Mutating a minibinder against a DUF4968 domain-containing protein

The target was a DUF4968 domain-containing protein from Bacteroidota, or possibly one domain of it. Its site consisted of β-strands and neighbouring loops, with a mix of aromatic, aliphatic and polar side chains.

Target sequence: MKKIFFLSLLFASLGANAQKEGDTLYSRCPVSVLDTATGNNYFIIHQPATIKTYRAHGDFVVVIEQKNQFFTMFFHSRFKNKKKYQISLDDDGRKEMSAKYSFRSGDDVAYIDVSNGTAVTTYDKATKLWHVVLEGLIANLGDTRVTYFKAKADFYLK

Starting minibinder, 64 residues: MSDETLQRLRRKYPGYRVFYLENDEGKFVWLPRGGVQNPLAFPLDATDEEIEKRVAEWVAENSQ

The predicted pose of the binder on its target:
Amino acid sequence: MKKIFFLSLLFASLGANAQKEGDTLYSRCPVSVLDTATGNNYFIIHQPATIKTYRAHGDFVVVIEQKNQFFTMFFHSRFKNKKKYQISLDDDGRKEMSAKYSFRSGDDVAYIDVSNGTAVTTYDKATKLWHVVLEGLIANLGDTRVTYFKAKADFYLK
Amino acid sequence: MSDETLQRLRRKYPGYRVFYLENDEGKFVWLPRGGVQNPLAFPLDATDEEIEKRVAEWVAENSQ
């Protein structure tokens, strides 16, 4: 926690001025939450996003924050070059990773699980950055119908 | 959307957990029930009054 917490705080305090990572990683739409029924994208905001990272017992947690919206990824194992994680619901046990879309609405917060999908982590030795690409589905299961959102994340992380 | 309008919608439709979301491309009201989000979309220049009217219409159409 100490080194990663310190680096996360340093990025937050210096993101606008000193950190190149913020400029490249946050310049546009690092996350998409696309409603497949209507074509609406709920996460699309043309402004920089903030990426925060945490270590929580056994997990590496990445939170992409943009305005009042959050996309949170819980990786249950270390990043490795070209590693592919399968996304599963927390109710299916702690497998490889899970992910959630959330947003604040007044004094309440909506939380929606990514039902399935994958994330791929690739390390670029030249830039010393991790590239993370996630593609998943949010399956909203009702009694007689299902609705879907497509979740995508594409970002760089030090 | 003003907090007053959001709270009014929540009081009016207690069977839904009304959520409001706004981004660069639109305004959205989610009306979740039974695991389905039921999002309604509006142009960025939609007023709170216009949104309330559409929500009332949608609930009337979908509560029967």
């Amino acid at each position: 926690m100490k080194k990663i917490f310190f680096l996360s705080l340093l990025f937050a305090s210096l993101g606008a001025n000193a950190q190149k990572e913020g400029d490249t990683l946050y310049s546009r739409c690092p996350v998409s939450v696309l409603d497949t029924a209507t074509g609406n994208n709920y996460f699309i905001i043309h402004q920089p996003a903030t990426i925060k990272t945490y270590r929580a017992h056994g997990d590496f947690v990445v939170v992409i924050e943009q305005k009042n919206q959050f996309f949170t990824m819980f990786f249950h194992s270390r990043f490795k070059n070209k590693k592919k994680y399968q996304i599963s619901l927390d109710d299916d046990g702690r497998k490889e990773m899970s992910a959630k879309y959330s947003f604040r609405s007044g004094d309440d917060v909506a939380y929606i699980d990514v039902s399935n999908g994958t994330a791929v982590t690739t390390y670029d030795k030249a830039t010393k950055l991790w590239h993370v690409v996630l593609e998943g589905l949010i399956a909203n299961l009702g009694d007689t119908r299902v609705t879907y959102f497509k979740a995508k994340a594409d970002f760089y992380l030090k | 959307m003003s907090d007053e309008t959001l709270q009014r919608l929540r009081r009016k439709y207690p069977g839904y957990r009304v959520f409001y979301l706004e981004n660069d491309e639109g305004k959205f009201v989610w009306l979740p029930r039974g695991g389905v989000q039921n999002p309604l979309a509006f142009p960025l220049d939609a007023t709170d009054e216009e949104i309330e009217k559409r929500v009332a219409e949608w609930v009337a159409e979908n509560s029967q």

All structures here were computed, and each mutation's effect came from comparing predicted interfaces, with nothing measured. At the start, the binder's first two strands laid F19, L21, F28 and W30 across a surface that included target Y42 and F103, while binder R10 and R17 formed salt bridges with target D107 and D108. Each round mutated the best design so far, called the template.

Round 1 swapped in Y13→F, and the binder was predicted to bind about as well as the template. Neither ring made a lasting contact with the target from this loop position, so the lost hydroxyl apparently had no job at the interface. The mutation was not kept.

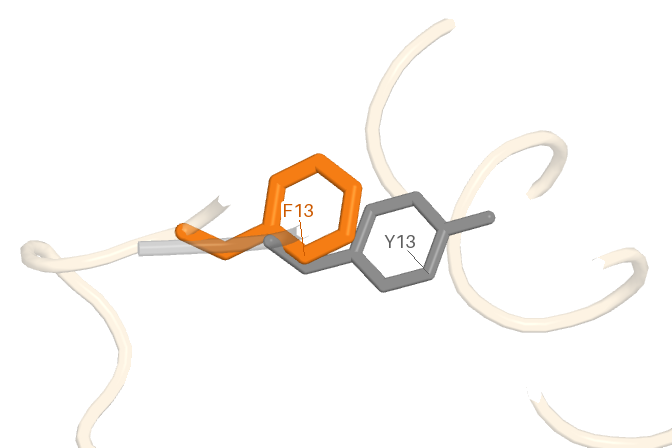
Binder Y13→F, with the old side chain gray and the new one orange; target residues, blue in close-ups, are too distant to appear here. Here and below, any dashes link polar atoms that lie close in one sampled model; the text goes by what most predictions agree on, which may be fewer bonds.

Round 2 introduced N38→W and A41→Y, and predicted affinity fell sharply. In the binder's third strand, N38 had hydrogen-bonded to target R145, whereas tryptophan only rested against it. Binder position 41 grazed target N40 before and after. Elsewhere, binder F19 lost target V109, and binder N23 lost its bond to the backbone of target N41. The added bulk may have shifted the binder, but neither mutation could be blamed alone. Both were dropped.

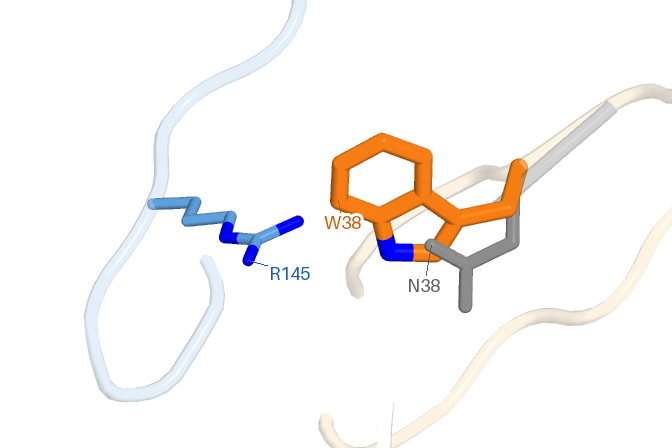
Binder N38→W beside target R145.

Round 3 evaluated Q37→Y, and this binder was predicted to bind more strongly than the template. The third-strand glutamine had lain against target I112 and F149. Tyrosine kept those contacts, reached target I138 and N140, and made a backbone hydrogen bond to N140. Nearby, binder G35 and V36 engaged target L141, though binder N38 lost its bond to target R145. An aromatic ring probably suited this largely nonpolar patch better than an amide did. The variant became the template.

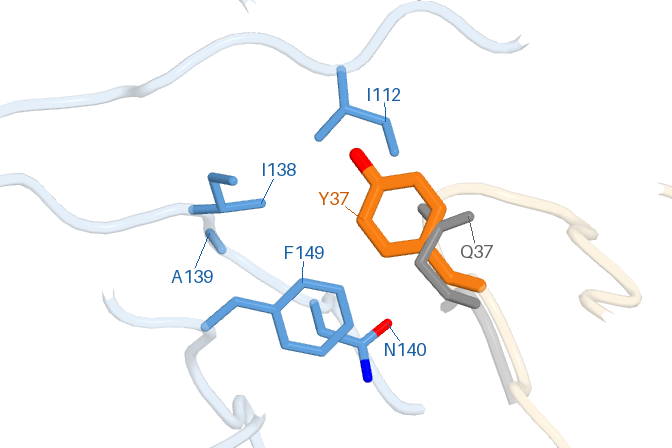
Binder Q37→Y among target I112, I138, A139, N140 and F149.

Carrying F19→M and G34→H in round 4, the binder was expected to attach less firmly. Methionine in the first strand met the same target residues as phenylalanine had: F103, S105, D108, V109 and A110. Binder loop position 34 only brushed target L141 with either residue. The contacts did not explain the loss, and the template stayed.

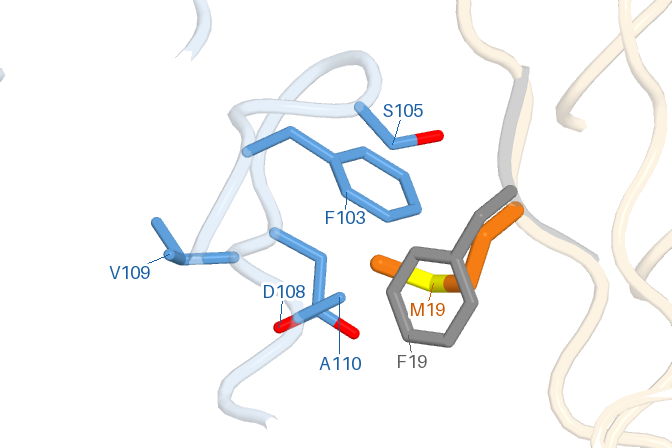
Binder F19→M against target F103, S105, D108, V109 and A110.

Round 5 compared the template with a variant bearing L21→S and Y37→Q, and the better predicted binder was the template. First-strand L21 had touched target Y42, Q69 and F103, of which the small, polar serine reached only F103. Glutamine at binder position 37 gave up the tyrosine's packing and its backbone bond to target N140, and the neighbouring hold on target L141 also went. Either mutation could have contributed, and neither was kept.

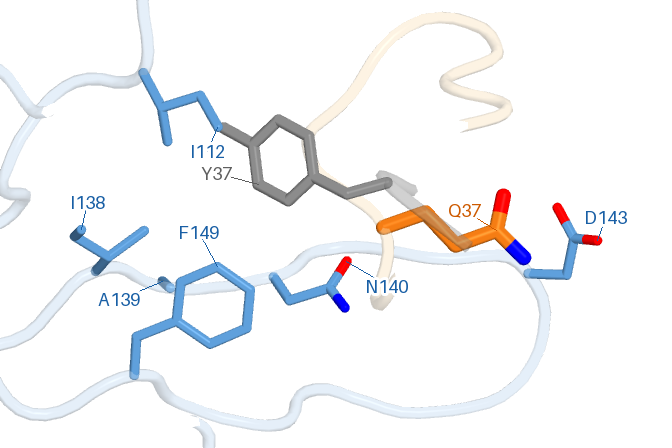
Binder Y37→Q with target I112, I138, A139, N140, D143 and F149.

Round 6 swapped in R10→N and F28→E, giving a far weaker binder in the prediction. From the binder's first helix, R10 had bonded to target S105 and D107, while second-strand F28 had lain on target N40 and Y42. The variant could not be placed reliably on the target, so its contacts were unknown. Losing a salt bridge and putting a charge against an aromatic ring were both plausible costs. The template stood.

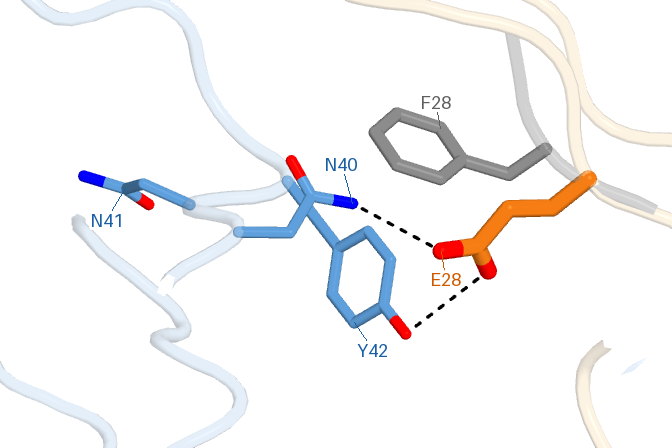
Binder F28→E near target N40, N41 and Y42.

Round 7 tried L21→K, and predicted affinity worsened greatly. Lysine still lay against target Y42 and F103 and even hydrogen-bonded to target Y101, although contact with target Q69 was gone. Burying a charged group among aromatic rings strips it of water, a cost that the new bond probably failed to repay. Leucine was retained.

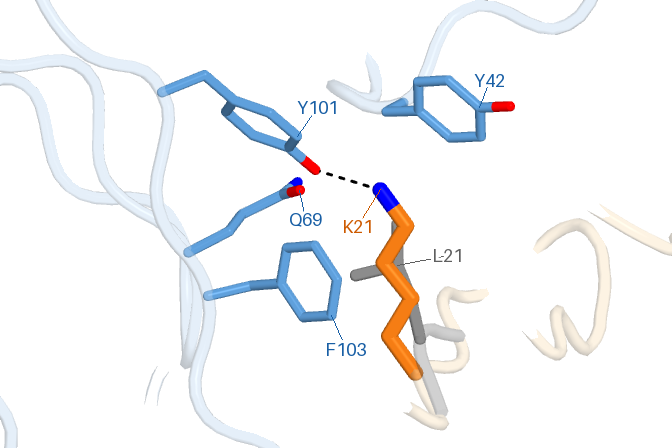
Binder L21→K among target Y42, Q69, Y101 and F103.

Round 8 tested D45→S, and the modelled binding was about as strong as the template's. This binder loop position had no persistent contact with the target as either aspartate or serine, which fitted the indifference to its charge. The template was unchanged.

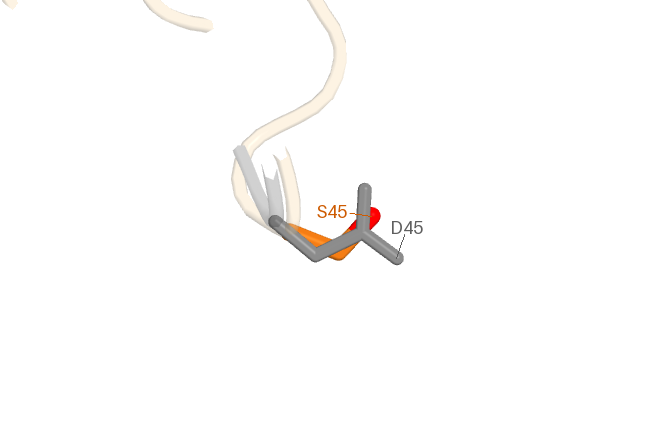
Binder D45→S, with no target residue near enough to be drawn.

With F19→V and D24→S in round 9, the binder was predicted to attach far less firmly. Binder F19 had covered target F103, S105 and D108 through A110, while D24, in a binder loop, had run along target I44 to H46 and hydrogen-bonded to their backbone. No trustworthy arrangement of the complex emerged for the variant. Valine may have been too short to cover the phenylalanine's patch, but its effect could not be separated from the serine's. Both were discarded.

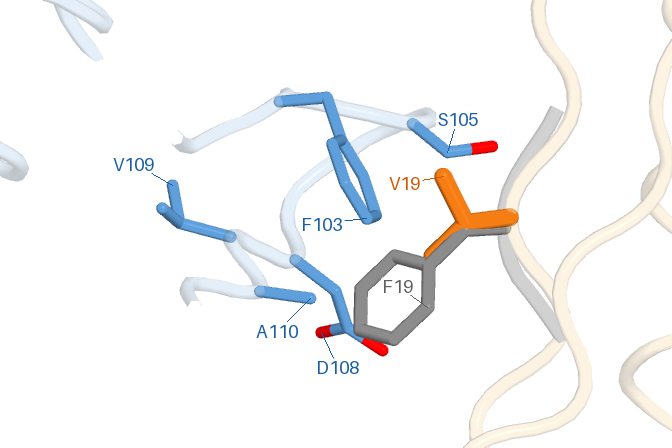
Binder F19→V with target F103, S105, D108, V109 and A110.

Round 10 set the template against a variant with G26→L and P32→I, and the prediction favored the variant. Neither the loop glycine nor the second-strand proline had been in regular contact with the target. The new leucine just grazed target N40, and the isoleucine target A110. Such light contacts hardly explained the gain. Replacing glycine and proline also alters backbone preferences, which may have helped, but the credit belonged to the pair. Both were carried into the new template.

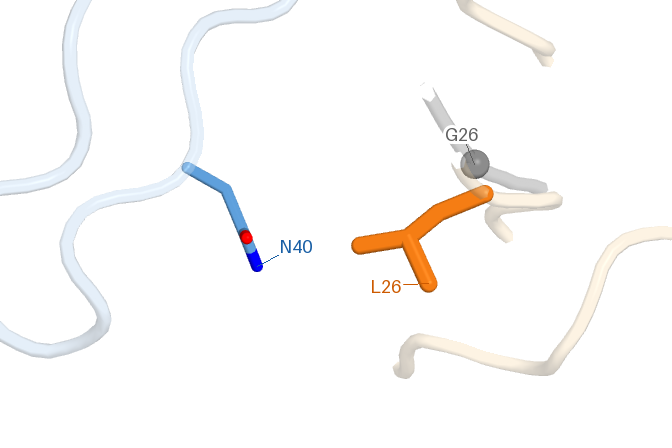
Binder G26→L beside target N40.

Round 11 swapped in Y37→H, and the binder came out weaker in the prediction. Histidine preserved the packing on target I112 and N140 and the backbone bond to N140, but no longer reached target F149. Binder I32 gained target I112, while binder L21 lost target Y42 and binder N23 lost its bond to target N41. The smaller, more polar ring seemed to fill this patch less well, and tyrosine stayed.

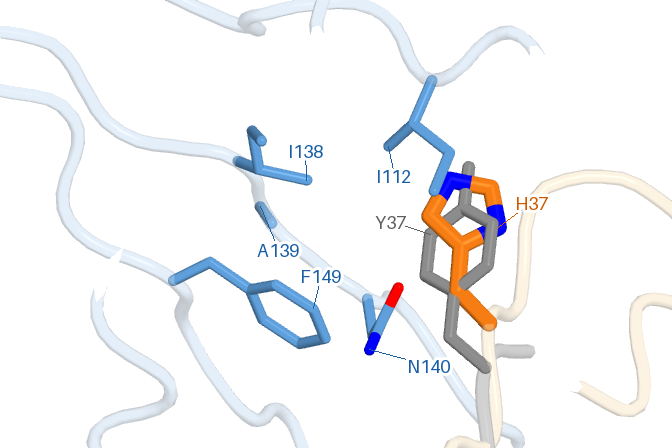
Binder Y37→H among target I112, I138, A139, N140 and F149.

Round 12 brought L21→I and I32→A, and computed affinity worsened. Isoleucine at binder position 21, branching closer to the backbone than leucine, kept target Q69 and F103 but missed Y42. Alanine at binder position 32 lost the faint touch on target A110. Binder G35 also lost its backbone bond to target L141, and new contacts elsewhere evidently did not compensate. The loss could not be assigned to one mutation, and both were dropped.

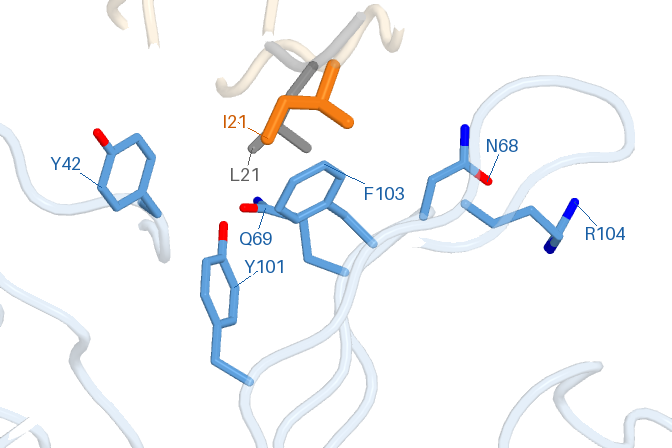
Binder L21→I with target Y42, N68, Q69, Y101, F103 and R104.

Round 13 evaluated F19→M alone, and this binder was predicted to bind about as strongly as the template. Methionine again covered the same target residues as phenylalanine, suggesting that a long nonpolar chain could stand in for the ring. That pointed to G34→H, or the combination, as the trouble in round 4, although the template had changed since then. Phenylalanine remained.

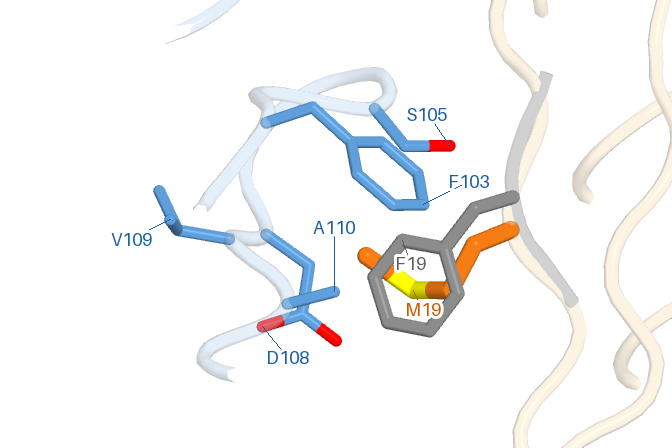
Binder F19→M beside target F103, S105, D108, V109 and A110.

Carrying R10→A in round 14, the binder was expected to hold on with roughly equal firmness. Alanine gave up the salt bridge to target D107 and the hydrogen bond to the backbone of target S105, while binder Y20 gained a backbone bond to target N68 and binder I32 met target F103. Exposed salt bridges often yield little because water competes for both partners. The result made F28→E the likelier cause in round 6, though asparagine at position 10 was not tested alone. The template was kept.

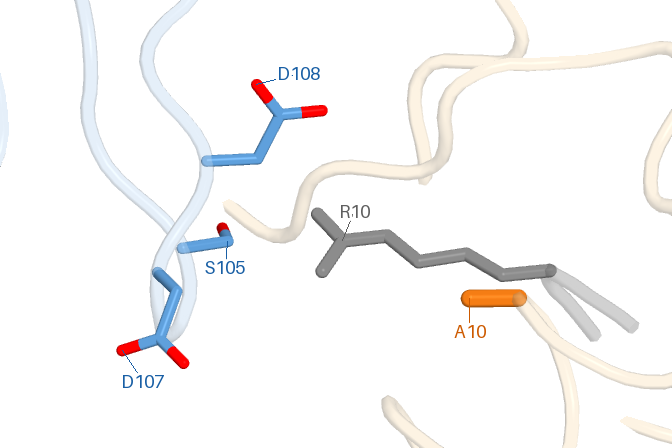
Binder R10→A near target S105, D107 and D108.

Round 15 compared the template with a Q7→R and G35→K variant, and neither was clearly the better predicted binder. In the binder's helix, glutamine had skimmed target D107, and arginine found no stable partner. Lysine at binder loop position 35 kept the backbone bond to target L141 and added packing there, but binder V36 lost its own contact with L141. This looked like an even trade, and the mutations were not adopted.

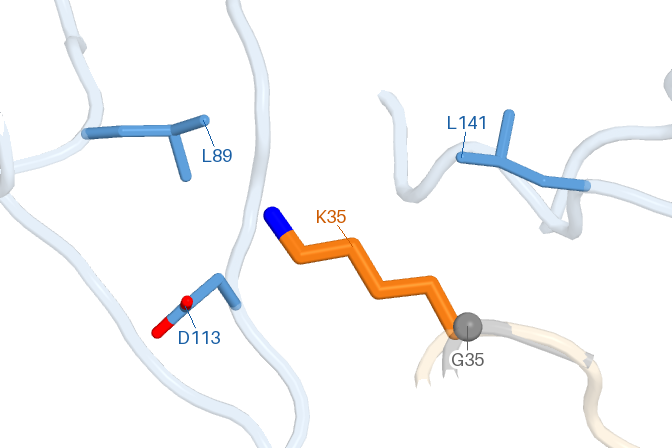
Binder G35→K with target L89, D113 and L141.

Round 16 swapped in E22→F, and predicted binding ended up much like the template's. The first-strand glutamate had scarcely reached target Y42 and Q69, whereas phenylalanine settled against target I44 and K67. Other contacts appeared too, but binder L21 lost target Y42 and binder N23 lost target I44, so gains and losses may have cancelled. Glutamate stayed.

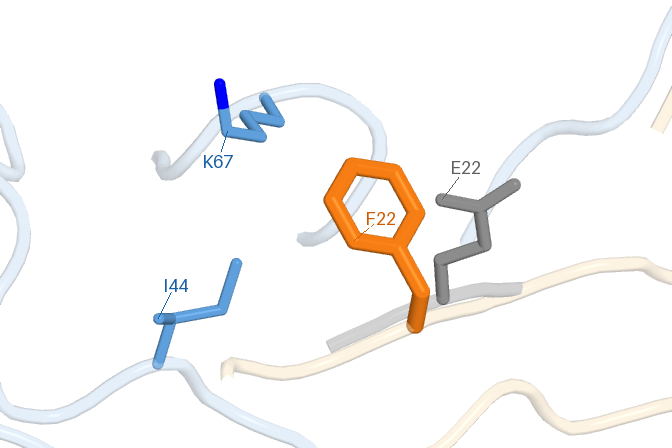
Binder E22→F beside target I44 and K67.

Round 17 introduced D24→E and W30→F, and predicted affinity was roughly maintained. The longer acid in the binder's loop kept target I44 and added a hydrogen bond to target Q47 and a salt bridge to target K67. In the second strand, phenylalanine kept the tryptophan's contacts with target Y42, F103 and F149 but lost Y101 and I112. One mutation may have offset the other, or both may have mattered little. Neither was carried forward.

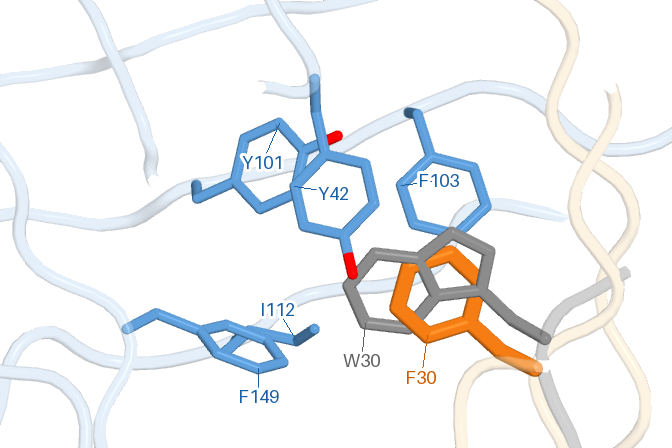
Binder W30→F among target Y42, Y101, F103, I112 and F149.

Round 18 tested W30→N and A41→V, and this binder was predicted to bind far more weakly than the template. Tryptophan had spanned target Y42, Y101, F103, I112 and F149, whereas asparagine only skimmed Y42 and F103. Binder G35 and V36 also let go of target L141. Valine at binder position 41 brushed target N40 just as alanine had, so losing the large ring was the likelier cause, although it was not isolated. Both mutations were rejected.

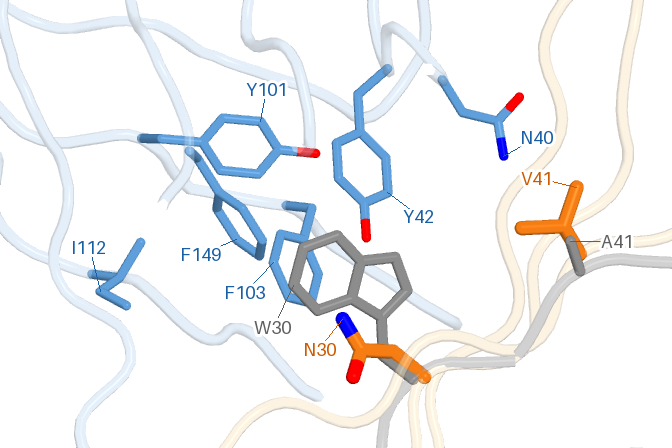
Binder W30→N and A41→V with target N40, Y42, Y101, F103, I112 and F149.

The best design overall was the template from round 10, carrying G26→L, P32→I and Q37→Y. It was predicted to bind far better than the starting design, and its interface was modelled with confidence.

Final sequence: MSDETLQRLRRKYPGYRVFYLENDELKFVWLIRGGVYNPLAFPLDATDEEIEKRVAEWVAENSQ

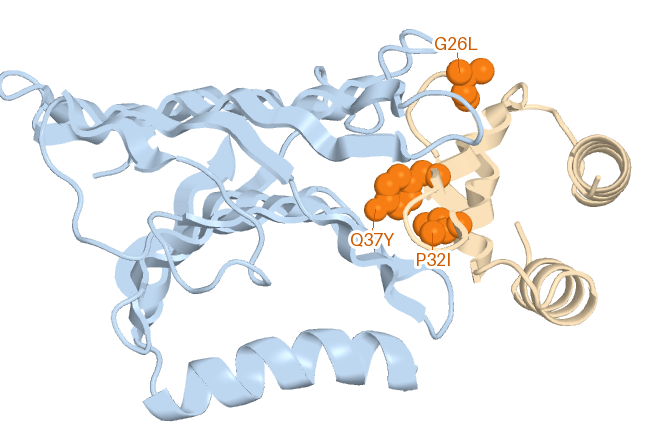
The whole final complex, with the target pale blue, the binder pale orange, and the side chains that differ from the start as orange spheres.

Taken together, the predictions favored a binder that covered target Y42, F103, I112 and F149 with large, mostly nonpolar side chains presented from strands. The clearest evidence came from single mutations: binder position 37 did better with tyrosine than with glutamine or histidine, and position 21 did far better with leucine than with lysine. Position 19 accepted phenylalanine or methionine. With less certainty, since the mutations came in pairs, the predictions favored an aromatic ring at binder positions 28 and 30, leucine over serine or isoleucine at 21, and L26 together with I32. Backbone hydrogen bonds to target S105, N140 and L141 bordered this core in the best design.

The predictions argued against charged or small polar residues in that core, and against the pairings of V19 with S24, M19 with H34, and W38 with Y41 on the binder. They changed little when the salt bridge from binder R10 was removed by alanine, or when binder loop positions 13 and 45 were altered. What they favored most consistently was close nonpolar cover of the target's aromatic surface, with tyrosine at binder position 37 extending it toward target N140.